The starting design was an antibody Fv, modelled against a largely helical face of a STAS domain-containing protein from Micromonosporaceae. All structures and binding effects here are model predictions, and experiments might show otherwise.

Target: MRTRDDGTIVLQPHGEVGLDAAVELRQTLVHLVRRVRPCRLVVDLAEVTSLDDINAGTLVAIVPVADEHGVAVFLDNSPAGVADLLCACGVPQQRLRPLPA

Starting Fv: VH: QVQLVQSGGEVKKPGASVKVSCKASGYKKTISKVSWVRQAPGQGLEWMGWILTFAFIAKYAQKVQGRVSMTIDTHTSTANMELRSLRSDDTAVYYCAKEVFKRKYGKATSGMDVWGQGTTVTVSS VL: DVVMTQSPLSLPVTLGQPASISCRSSQSLLSVYGNLLLSWFQQRPGQSPRRLIYKASNLDSGVPDRFSGSGSGTDFTLKISRVEAEDVGVYYCMQSLEPPYTFGGGTKVEIK

Computed backbone of the complex, before any changes:
């Protein structure tokens, strides 16, 4: 986890994000959104190779919670299959940012 | 292989509630959502909302917001849609539809690819 | 809300001839990942709808290859290369870019 010069917090999970990461991911995201409350929170998915249902659900659920707390959450660089899933689950287009063209 | 079987038709009076069930059978995919669509007699299709089976997050069409609840019973693999404060213009066939996510070859499909048989709800005075 | 407009409302066709159905959206259906989030459904008389096409041009499993979809941005077309008797029914387009998901008004295909 790192903080950019503009106060943006970046969280970059790696590899297979499965059940053993589920508690830590949820606790980290909830803490950042409810307590720290950066103007922007980026979850950088570029290094994610797989995402199970529980962790996908956490990413979907955190978006409206962040909006309620004044945190702009972005789910960046998602692999195409993960991005399709997140879109189908109702994550707004503005929150899903692909790699620059 | 996934089949959706809906509960039987119902006749209701204005002001009542109806609960339509939608039971999934067969092999499940890892992530899915259940959408509800209705069709008034002689009319087209109208989206009512969806619920995510894994996260229990629902989204409703504004026209029915406040009157509708969508739930999942994971033990029985049954989605339920309850519509309250029924009006005569709620008379329709109600369909459930499931998105089945195919993870083969890194692909996922989207949209409503498996539909239930429909449940006729008649609201009459 | 995204408004979906279909034409024609009624399409009488001759067996073995091509058929074409138009769908226009009030805004672009192009997602930020480059997908056109438009689906086509067929509803045969007395039956539930069946998905034919997803992401504008992808044929669903088990759907005959005489069906095809195309389009860009706001303009979409469903084509049947050679109409068969089993193709009678009402065809709907639907956008799934953003809730509320919205359907076109439908196109009734009949054999003349």
């Amino acid at each position: 986890m790192r903080t950019r010069d503009d106060g943006t917090i970046v969280l970059q999970p790696h590899g297979e994000v499965g059940l053993d990461a589920a508690v830590e991911l949820r606790q980290t995201l909830v803490h950042l959104v409810r307590r720290v409350r950066p103007c922007r929170l980026v979850v950088d998915l570029a290094e994610v190779t797989s995402l199970d249902d529980i962790n996908a659900g956490t990413l979907v659920a955190i978006v409206p919670v962040a909006d309620e707390h004044g945190v702009a959450v972005f789910l960046d660089n998602s692999p195409a299959g993960v991005a399709d899933l997140l879109c189908a689950c109702g994550v707004p287009q503005q929150r899903l940012r692909p790699l620059p063209a | 292989q996934v089949q959706l079987v809906q509960s039987g038709g119902e006749v209701k009076k204005p002001g009542a509630s109806v609960k339509v069930s939608c039971k999934a059978s067969g092999y499940k995919k890892t992530i899915s959502k259940v959408s509800w669509v209705r069709q008034a007699p002689g009319q087209g299709l109208e989206w009512m909302g969806w619920i995510l089976t894994f996260a229990f997050i629902a989204k409703y069409a504004q026209k029915v917001q406040g009157r509708v609840s969508m739930t999942i019973d994971t033990h029985t693999s049954t989605a339920n849609m309850e519509l309250r404060s029924l009006r005569s213009d709620d008379t329709a066939v109600y369909y459930c539809a499931k998105e089945v996510f195919k993870r083969k070859y890194g692909k996922a499909t989207s949209g409503m690819d498996v539909w239930g048989q429909g449940t006729t709800v008649t609201v009459s005075s | 809300d995204v408004v979906m407009t279909q034409s024609p409302l009624s399409l009488p066709v001759t067996l073995g001839q091509p058929a074409s159905i138009s769908c226009r959206s009030s805004q672009s259906l192009l997602s930020v990942y480059g997908n056109l989030l438009l689906s086509w459904f067929q509803q045969r008389p007395g039956q539930s709808p069946r998905r034919l096409i997803y992401k504008a041009s992808n044929l669903d499993s088990g759907v005959p290859d005489r069906f095809s979809g195309s389009g860009s941005g706001t303009d979409f077309t469903l084509k049947i290369s050679r109409v068969e008797a089993e193709d009678v029914g009402v065809y709907y387009c639907m956008q799934s870019l953003e809730p509320p998901y919205t359907f076109g008004g439908g196109t009734k295909v009949e054999i003349k």

Numbering is sequential along each chain. H: and L: mark the heavy and light chains, and unprefixed residues are the target's. CDR-H2 covered Gly57, Val60, Ala61, Cys89 and Gly90, while CDR-H3 reached Asp53, Leu85 and Ala88. The light chain engaged Asp84, Gln93 and the loops around Ser78 and Pro98. Each trial mutated the best design so far, the template, and was compared with it.

Trial 1 was H:p.Thr30Leu + H:p.Phe54Met. The threonine had grazed Asp53, and the phenylalanine had rested on Asp53, Gly57 and Cys89. The pair was predicted to impair binding severely. No reliable pose emerged, perhaps because flexible methionine could not replace a ring fitted to that shallow surface.

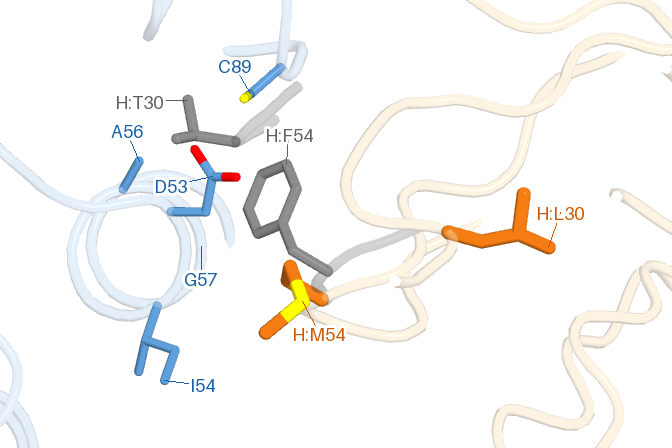
H:p.Thr30Leu + H:p.Phe54Met near Asp53, Gly57 and Cys89, with old side chains gray, new ones orange and target residues blue. Each close-up shows one of several predicted models, with close polar atoms joined by dashes; only those that persist from model to model count as bonds in the text.

In trial 2, H:p.Met112Lys + L:p.Ser31Gln replaced a methionine with no lasting target contact and a serine that brushed Gln93. The variant was a poorer predicted binder. L:Gln31 reached Cys87, while H:Lys112 stayed off the target. The contacts did not explain the loss, though a charge at the base of CDR-H3 might unsettle the loop.

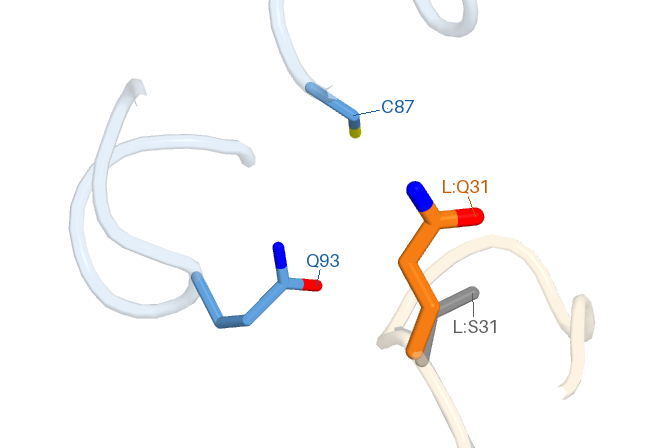
L:p.Ser31Gln with Cys87 and Gln93.

Trial 3, H:p.Phe54Trp + H:p.Arg103Ile, changed the ring over Gly57 and an arginine salt-bridged to Asp53. It was expected to reduce affinity sharply, and the model could not place the antibody with confidence. Isoleucine cannot pair with a carboxylate, and tryptophan may have fitted poorly.

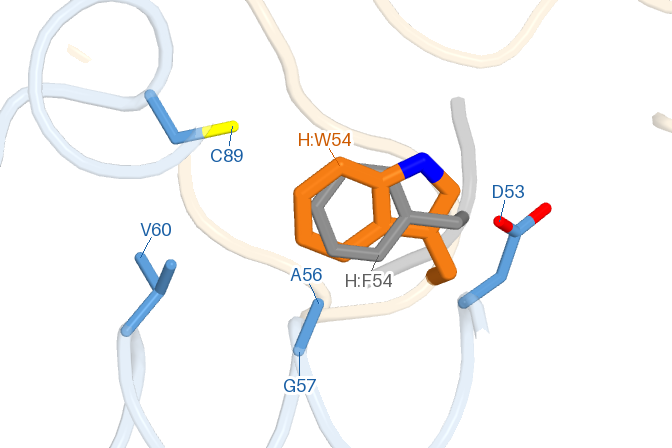
H:p.Phe54Trp superposed on the template's pose, near Asp53, Gly57 and Cys89.

Trial 4 was L:p.Tyr33Arg + L:p.Asn35Ser. The tyrosine had hydrogen-bonded to the Ser78 backbone and lain against Ala83 and Pro98, and the asparagine had bonded to Asp84. This was predicted to be strongly deleterious, with no dependable pose. Arginine probably suited the nonpolar contacts badly, and serine may have fallen short of Asp84.

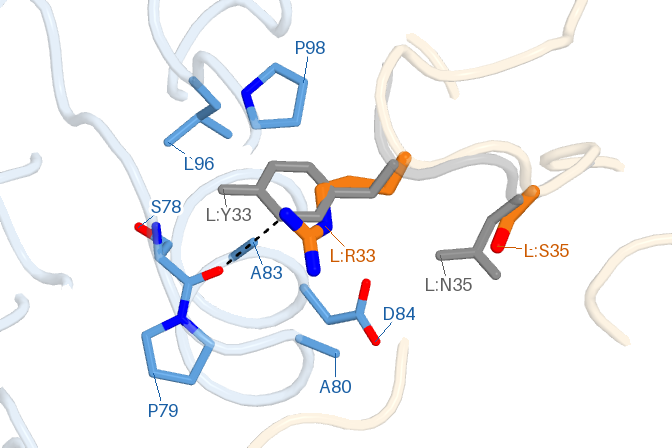
L:p.Tyr33Arg + L:p.Asn35Ser among Ser78, Ala83, Asp84 and Pro98.

H:p.Ile31Tyr + H:p.Trp50Thr, in trial 5, altered an isoleucine against Asp53 and a tryptophan covering Cys89 and Gly90. The result was a far poorer predicted binder whose placement was uncertain. Threonine would leave much of the indole's footprint bare, and tyrosine might crowd Asp53.

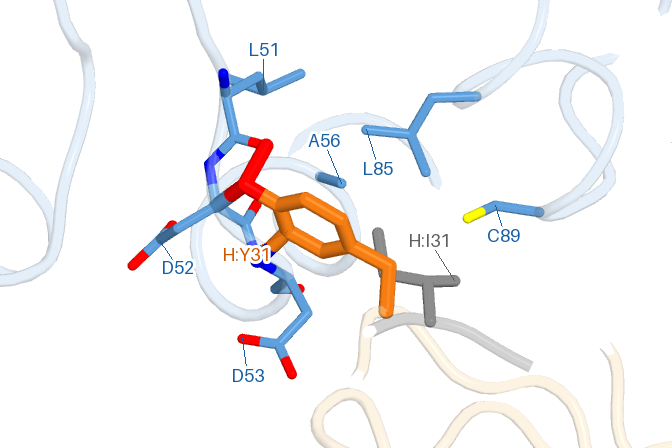
H:p.Ile31Tyr near Asp53, Leu85 and Cys89.

Trial 6 introduced L:p.Leu37Pro + L:p.Leu97Phe, where the leucines had skimmed Cys87 and leaned on Gln93, respectively. A large reduction in affinity was expected, and no convincing complex formed. Proline may have distorted CDR-L1, or phenylalanine may have fitted badly beside Gln93.

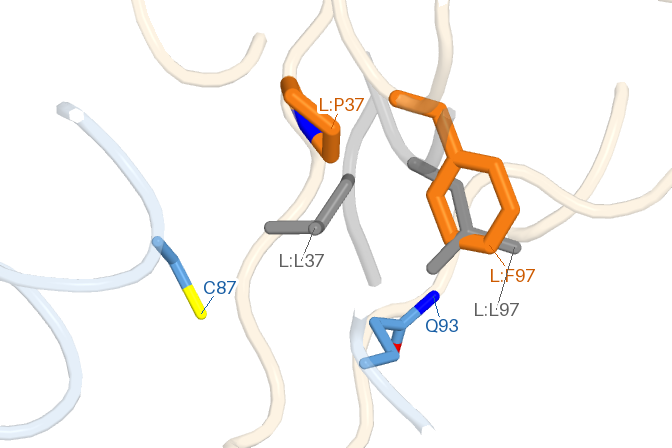
L:p.Leu37Pro + L:p.Leu97Phe with Cys87 and Gln93.

In trial 7, H:p.Gly106Lys + L:p.Tyr101His replaced residues in marginal contact with Gly81 and Ala88, respectively. The mutations were predicted to impair binding greatly and left the pose unresolved. Such light contacts hardly explained this, but CDR-H3 may have needed glycine's backbone freedom.

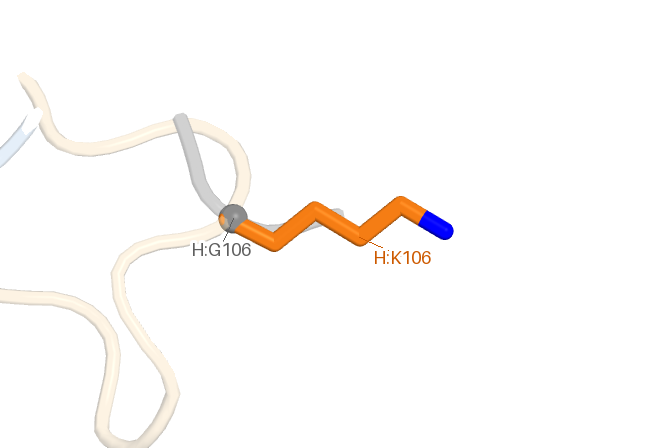
H:p.Gly106Lys, with no target residue close enough to draw.

Trial 8 was H:p.Lys107Tyr + L:p.Val32Thr. The lysine had made no persistent contact. The valine had touched Gln93, Leu96 and Pro98, with a backbone hydrogen bond to Gln93. The pair was predicted to improve binding and became the template. L:Thr32 kept that bond and added bonds to Gln93 and the Leu96 backbone. H:Tyr107 grazed Gly81 and Asp84, and L:Tyr33 gained Arg97. A hydroxyl on a valine-sized side chain plausibly satisfied nearby polar groups, although neither mutation was tested alone.

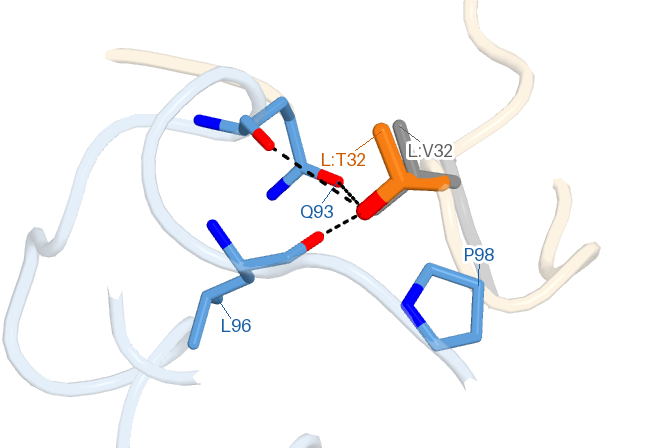
L:p.Val32Thr with Gln93, Leu96 and Pro98.

Trial 9, H:p.Ile57Asn + H:p.Arg103Tyr, replaced the isoleucine on Val60 and Ala61 and the arginine paired with Asp53. It was predicted to be deleterious. H:Asn57 lost contact, while H:Tyr103 settled against Thr49, Ser50, Leu51, Pro79 and Val82. The pose shifted, adding contacts at Asp53 but losing heavy-chain contacts with Ala88 and Gly90. The new packing apparently could not repay the lost salt bridge and hydrophobic cover.

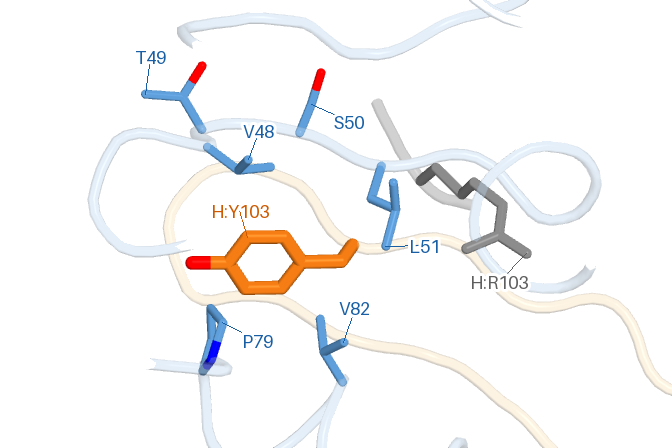
H:p.Arg103Tyr near Thr49, Leu51, Pro79 and Val82, with the template superposed on the new pose.

Trial 10 combined H:p.Phe101Tyr + L:p.Leu37Phe. The phenylalanine had covered Leu85, Ala88 and Cys89, and the leucine had just reached Cys87. Affinity was expected to fall. H:Tyr101 retained only Leu85, although L:Phe37 met Asp84 and Cys87, and L:Tyr101 bonded to the Ala88 backbone. The added hydroxyl may have been unwelcome in a nonpolar patch.

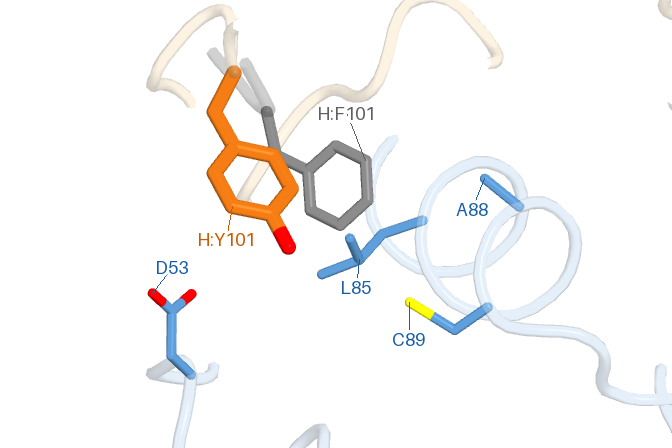
H:p.Phe101Tyr with Leu85, Ala88 and Cys89.

In trial 11, L:p.Leu37Asp + L:p.Leu97Lys put charges in place of the leucines beside Cys87 and Gln93. This gave a much poorer predicted binder with no trustworthy pose. Burying either charge could be costly, and aspartate might also repel Asp84.

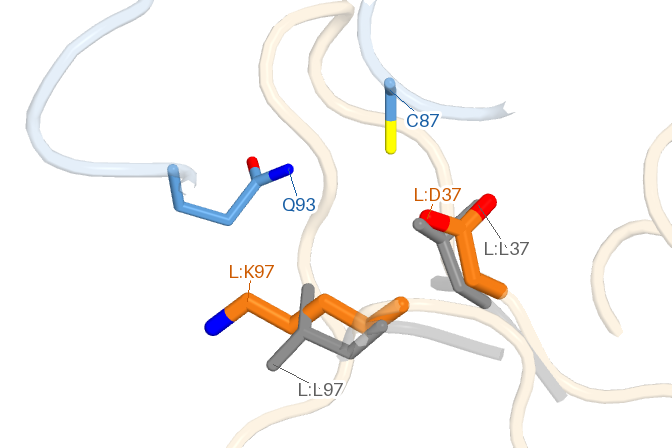
L:p.Leu37Asp + L:p.Leu97Lys superposed on the template's pose, with Cys87 and Gln93.

Trial 12 was L:p.Lys55Phe + L:p.Tyr101Pro. The lysine had formed a salt bridge with Asp84, and the tyrosine had lightly touched Ala88. The pair was predicted to be highly deleterious, and the docking was uncertain. Asp84 would lose its countercharge, while proline could reshape CDR-L3.

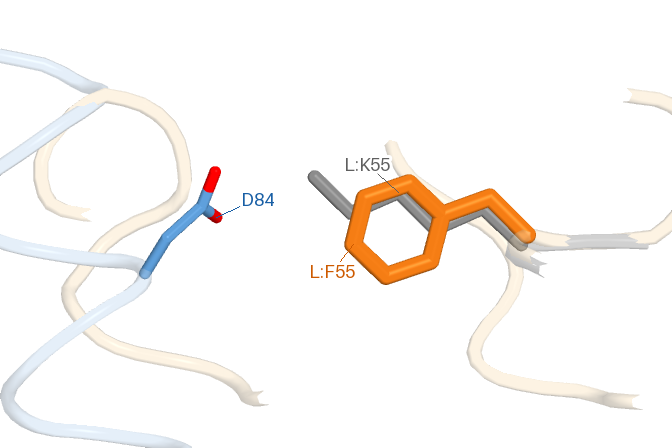
L:p.Lys55Phe superposed on the template's pose, with Asp84.

Trial 13, H:p.Thr30Arg + H:p.Ala55Pro, changed a threonine that by then had no stable contact and an alanine grazing Gly57. It was expected to enhance affinity and was carried forward as the template. H:Pro55 nestled against Gly57, Val60 and Ala61, while H:Arg30 only brushed Asp53. The H:Ile31 backbone bonded to Asp53, H:Phe54 gained Ile54 and H:Ala108 gained Leu85, though H:Phe101 left Cys89. Proline may have filled space and stiffened the loop, and arginine may have added attraction to Asp53, but their contributions were not separated.

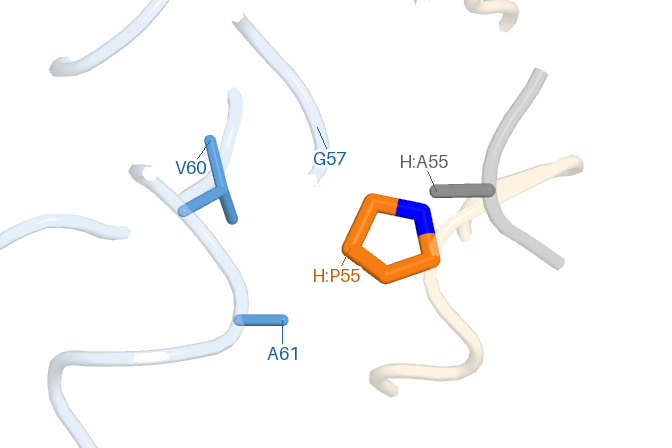
H:p.Ala55Pro with Gly57, Val60 and Ala61.

In trial 14, L:p.Thr32Leu + L:p.Asn35Tyr replaced the threonine bonded to Gln93 and Leu96 and the asparagine bonded to Asp84. The mutations were predicted to impair binding. L:Leu32 kept only its backbone bond and packing with Gln93. L:Tyr35 lay against Asp84 and bonded to the Ala80 backbone instead, and L:Leu97 lost Gln93. Trading well-placed polar groups for bulk was the likely cost.

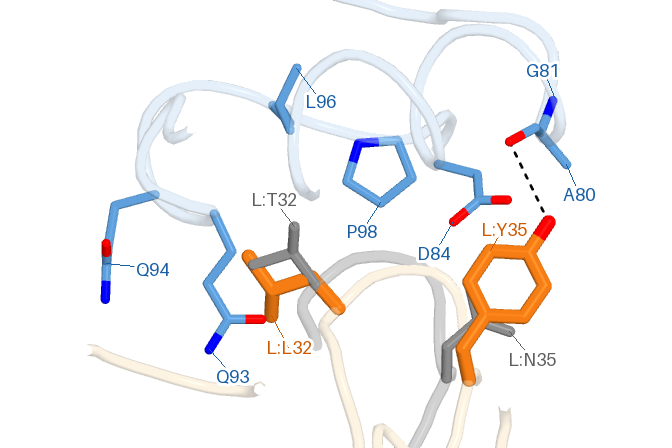
L:p.Thr32Leu + L:p.Asn35Tyr near Ala80, Asp84, Gln93 and Leu96.

Trial 15 was H:p.Arg103His + L:p.Tyr33Met. The arginine had engaged Leu51, Asp52 and Asp53, and the tyrosine had spanned Ser78, Ala83 and Leu96 through Pro98. The variant was a poorer predicted binder. H:His103 made no lasting contact, and L:Met33 kept only Ala83 and Pro98. Histidine presumably lacked the reach and charge for Asp53, and methionine could not supply the hydroxyl bond to Ser78.

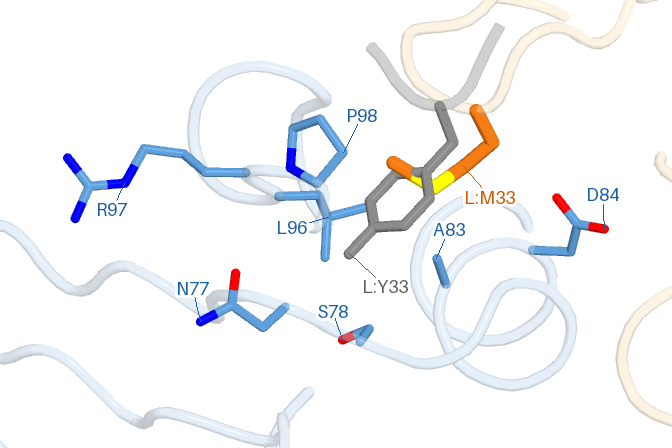
L:p.Tyr33Met with Ser78, Ala83, Arg97 and Pro98.

Trial 16, H:p.Phe101Gly + L:p.Ser31Asp, changed the ring on Leu85 and Ala88 and the serine at the edge of Gln93. Affinity was expected to drop steeply, and no credible pose was found. Glycine probably left a cavity, and the new negative charge may have added to the cost.

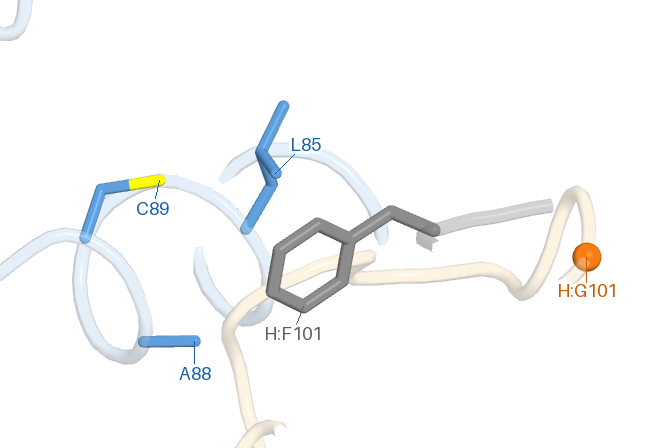
H:p.Phe101Gly superposed on the template's pose, with Leu85, Ala88 and Cys89.

The best design came from trial 13 and carried H:p.Thr30Arg + H:p.Ala55Pro + H:p.Lys107Tyr + L:p.Val32Thr. It was a far better predicted binder than the start, with a confidently modelled interface in which H:Tyr107 lay against Pro79, Gly81 and Val82.

Final Fv: VH: QVQLVQSGGEVKKPGASVKVSCKASGYKKRISKVSWVRQAPGQGLEWMGWILTFPFIAKYAQKVQGRVSMTIDTHTSTANMELRSLRSDDTAVYYCAKEVFKRKYGYATSGMDVWGQGTTVTVSS VL: DVVMTQSPLSLPVTLGQPASISCRSSQSLLSTYGNLLLSWFQQRPGQSPRRLIYKASNLDSGVPDRFSGSGSGTDFTLKISRVEAEDVGVYYCMQSLEPPYTFGGGTKVEIK

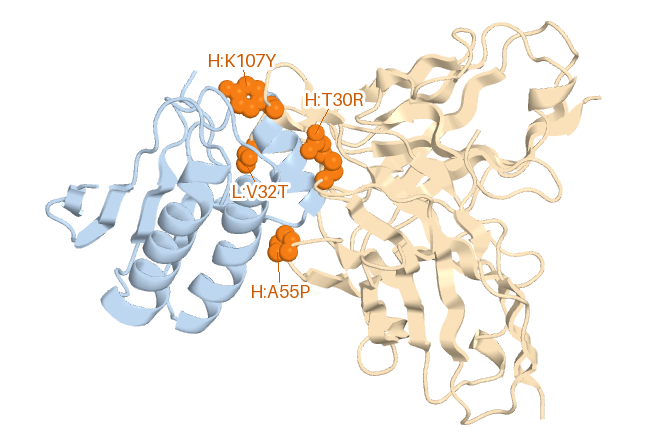
The final complex, with the target pale blue, the binder pale orange and side chains that differ from the start as orange spheres.

Because mutations came in pairs, the preferences at single positions remained inferences. The predictions favored nonpolar cover on the target's helices: H:Trp50 and H:Leu52 at Cys89, H:Phe101 at Leu85 and Ala88, H:Phe54 by Ile54, and compact H:Pro55 and H:Ile57 around Val60. They favored positive partners for the aspartates, H:Arg103 for Asp53 and L:Lys55 for Asp84, with L:Asn35 also bonding to the latter. Around Gln93 and the neighboring loops, they favored small, polar L:Thr32 and the ring and hydroxyl of L:Tyr33.

The gains came from pairs that built on weak contacts or added a hydroxyl without adding bulk, while leaving the anchors intact. The predictions disfavored pairs that removed a salt bridge, swapped an aromatic anchor even for a close relative, charged the light-chain leucines, or replaced H:Gly106 or L:Tyr101. New contacts alone did not signal a better design when established ones were lost.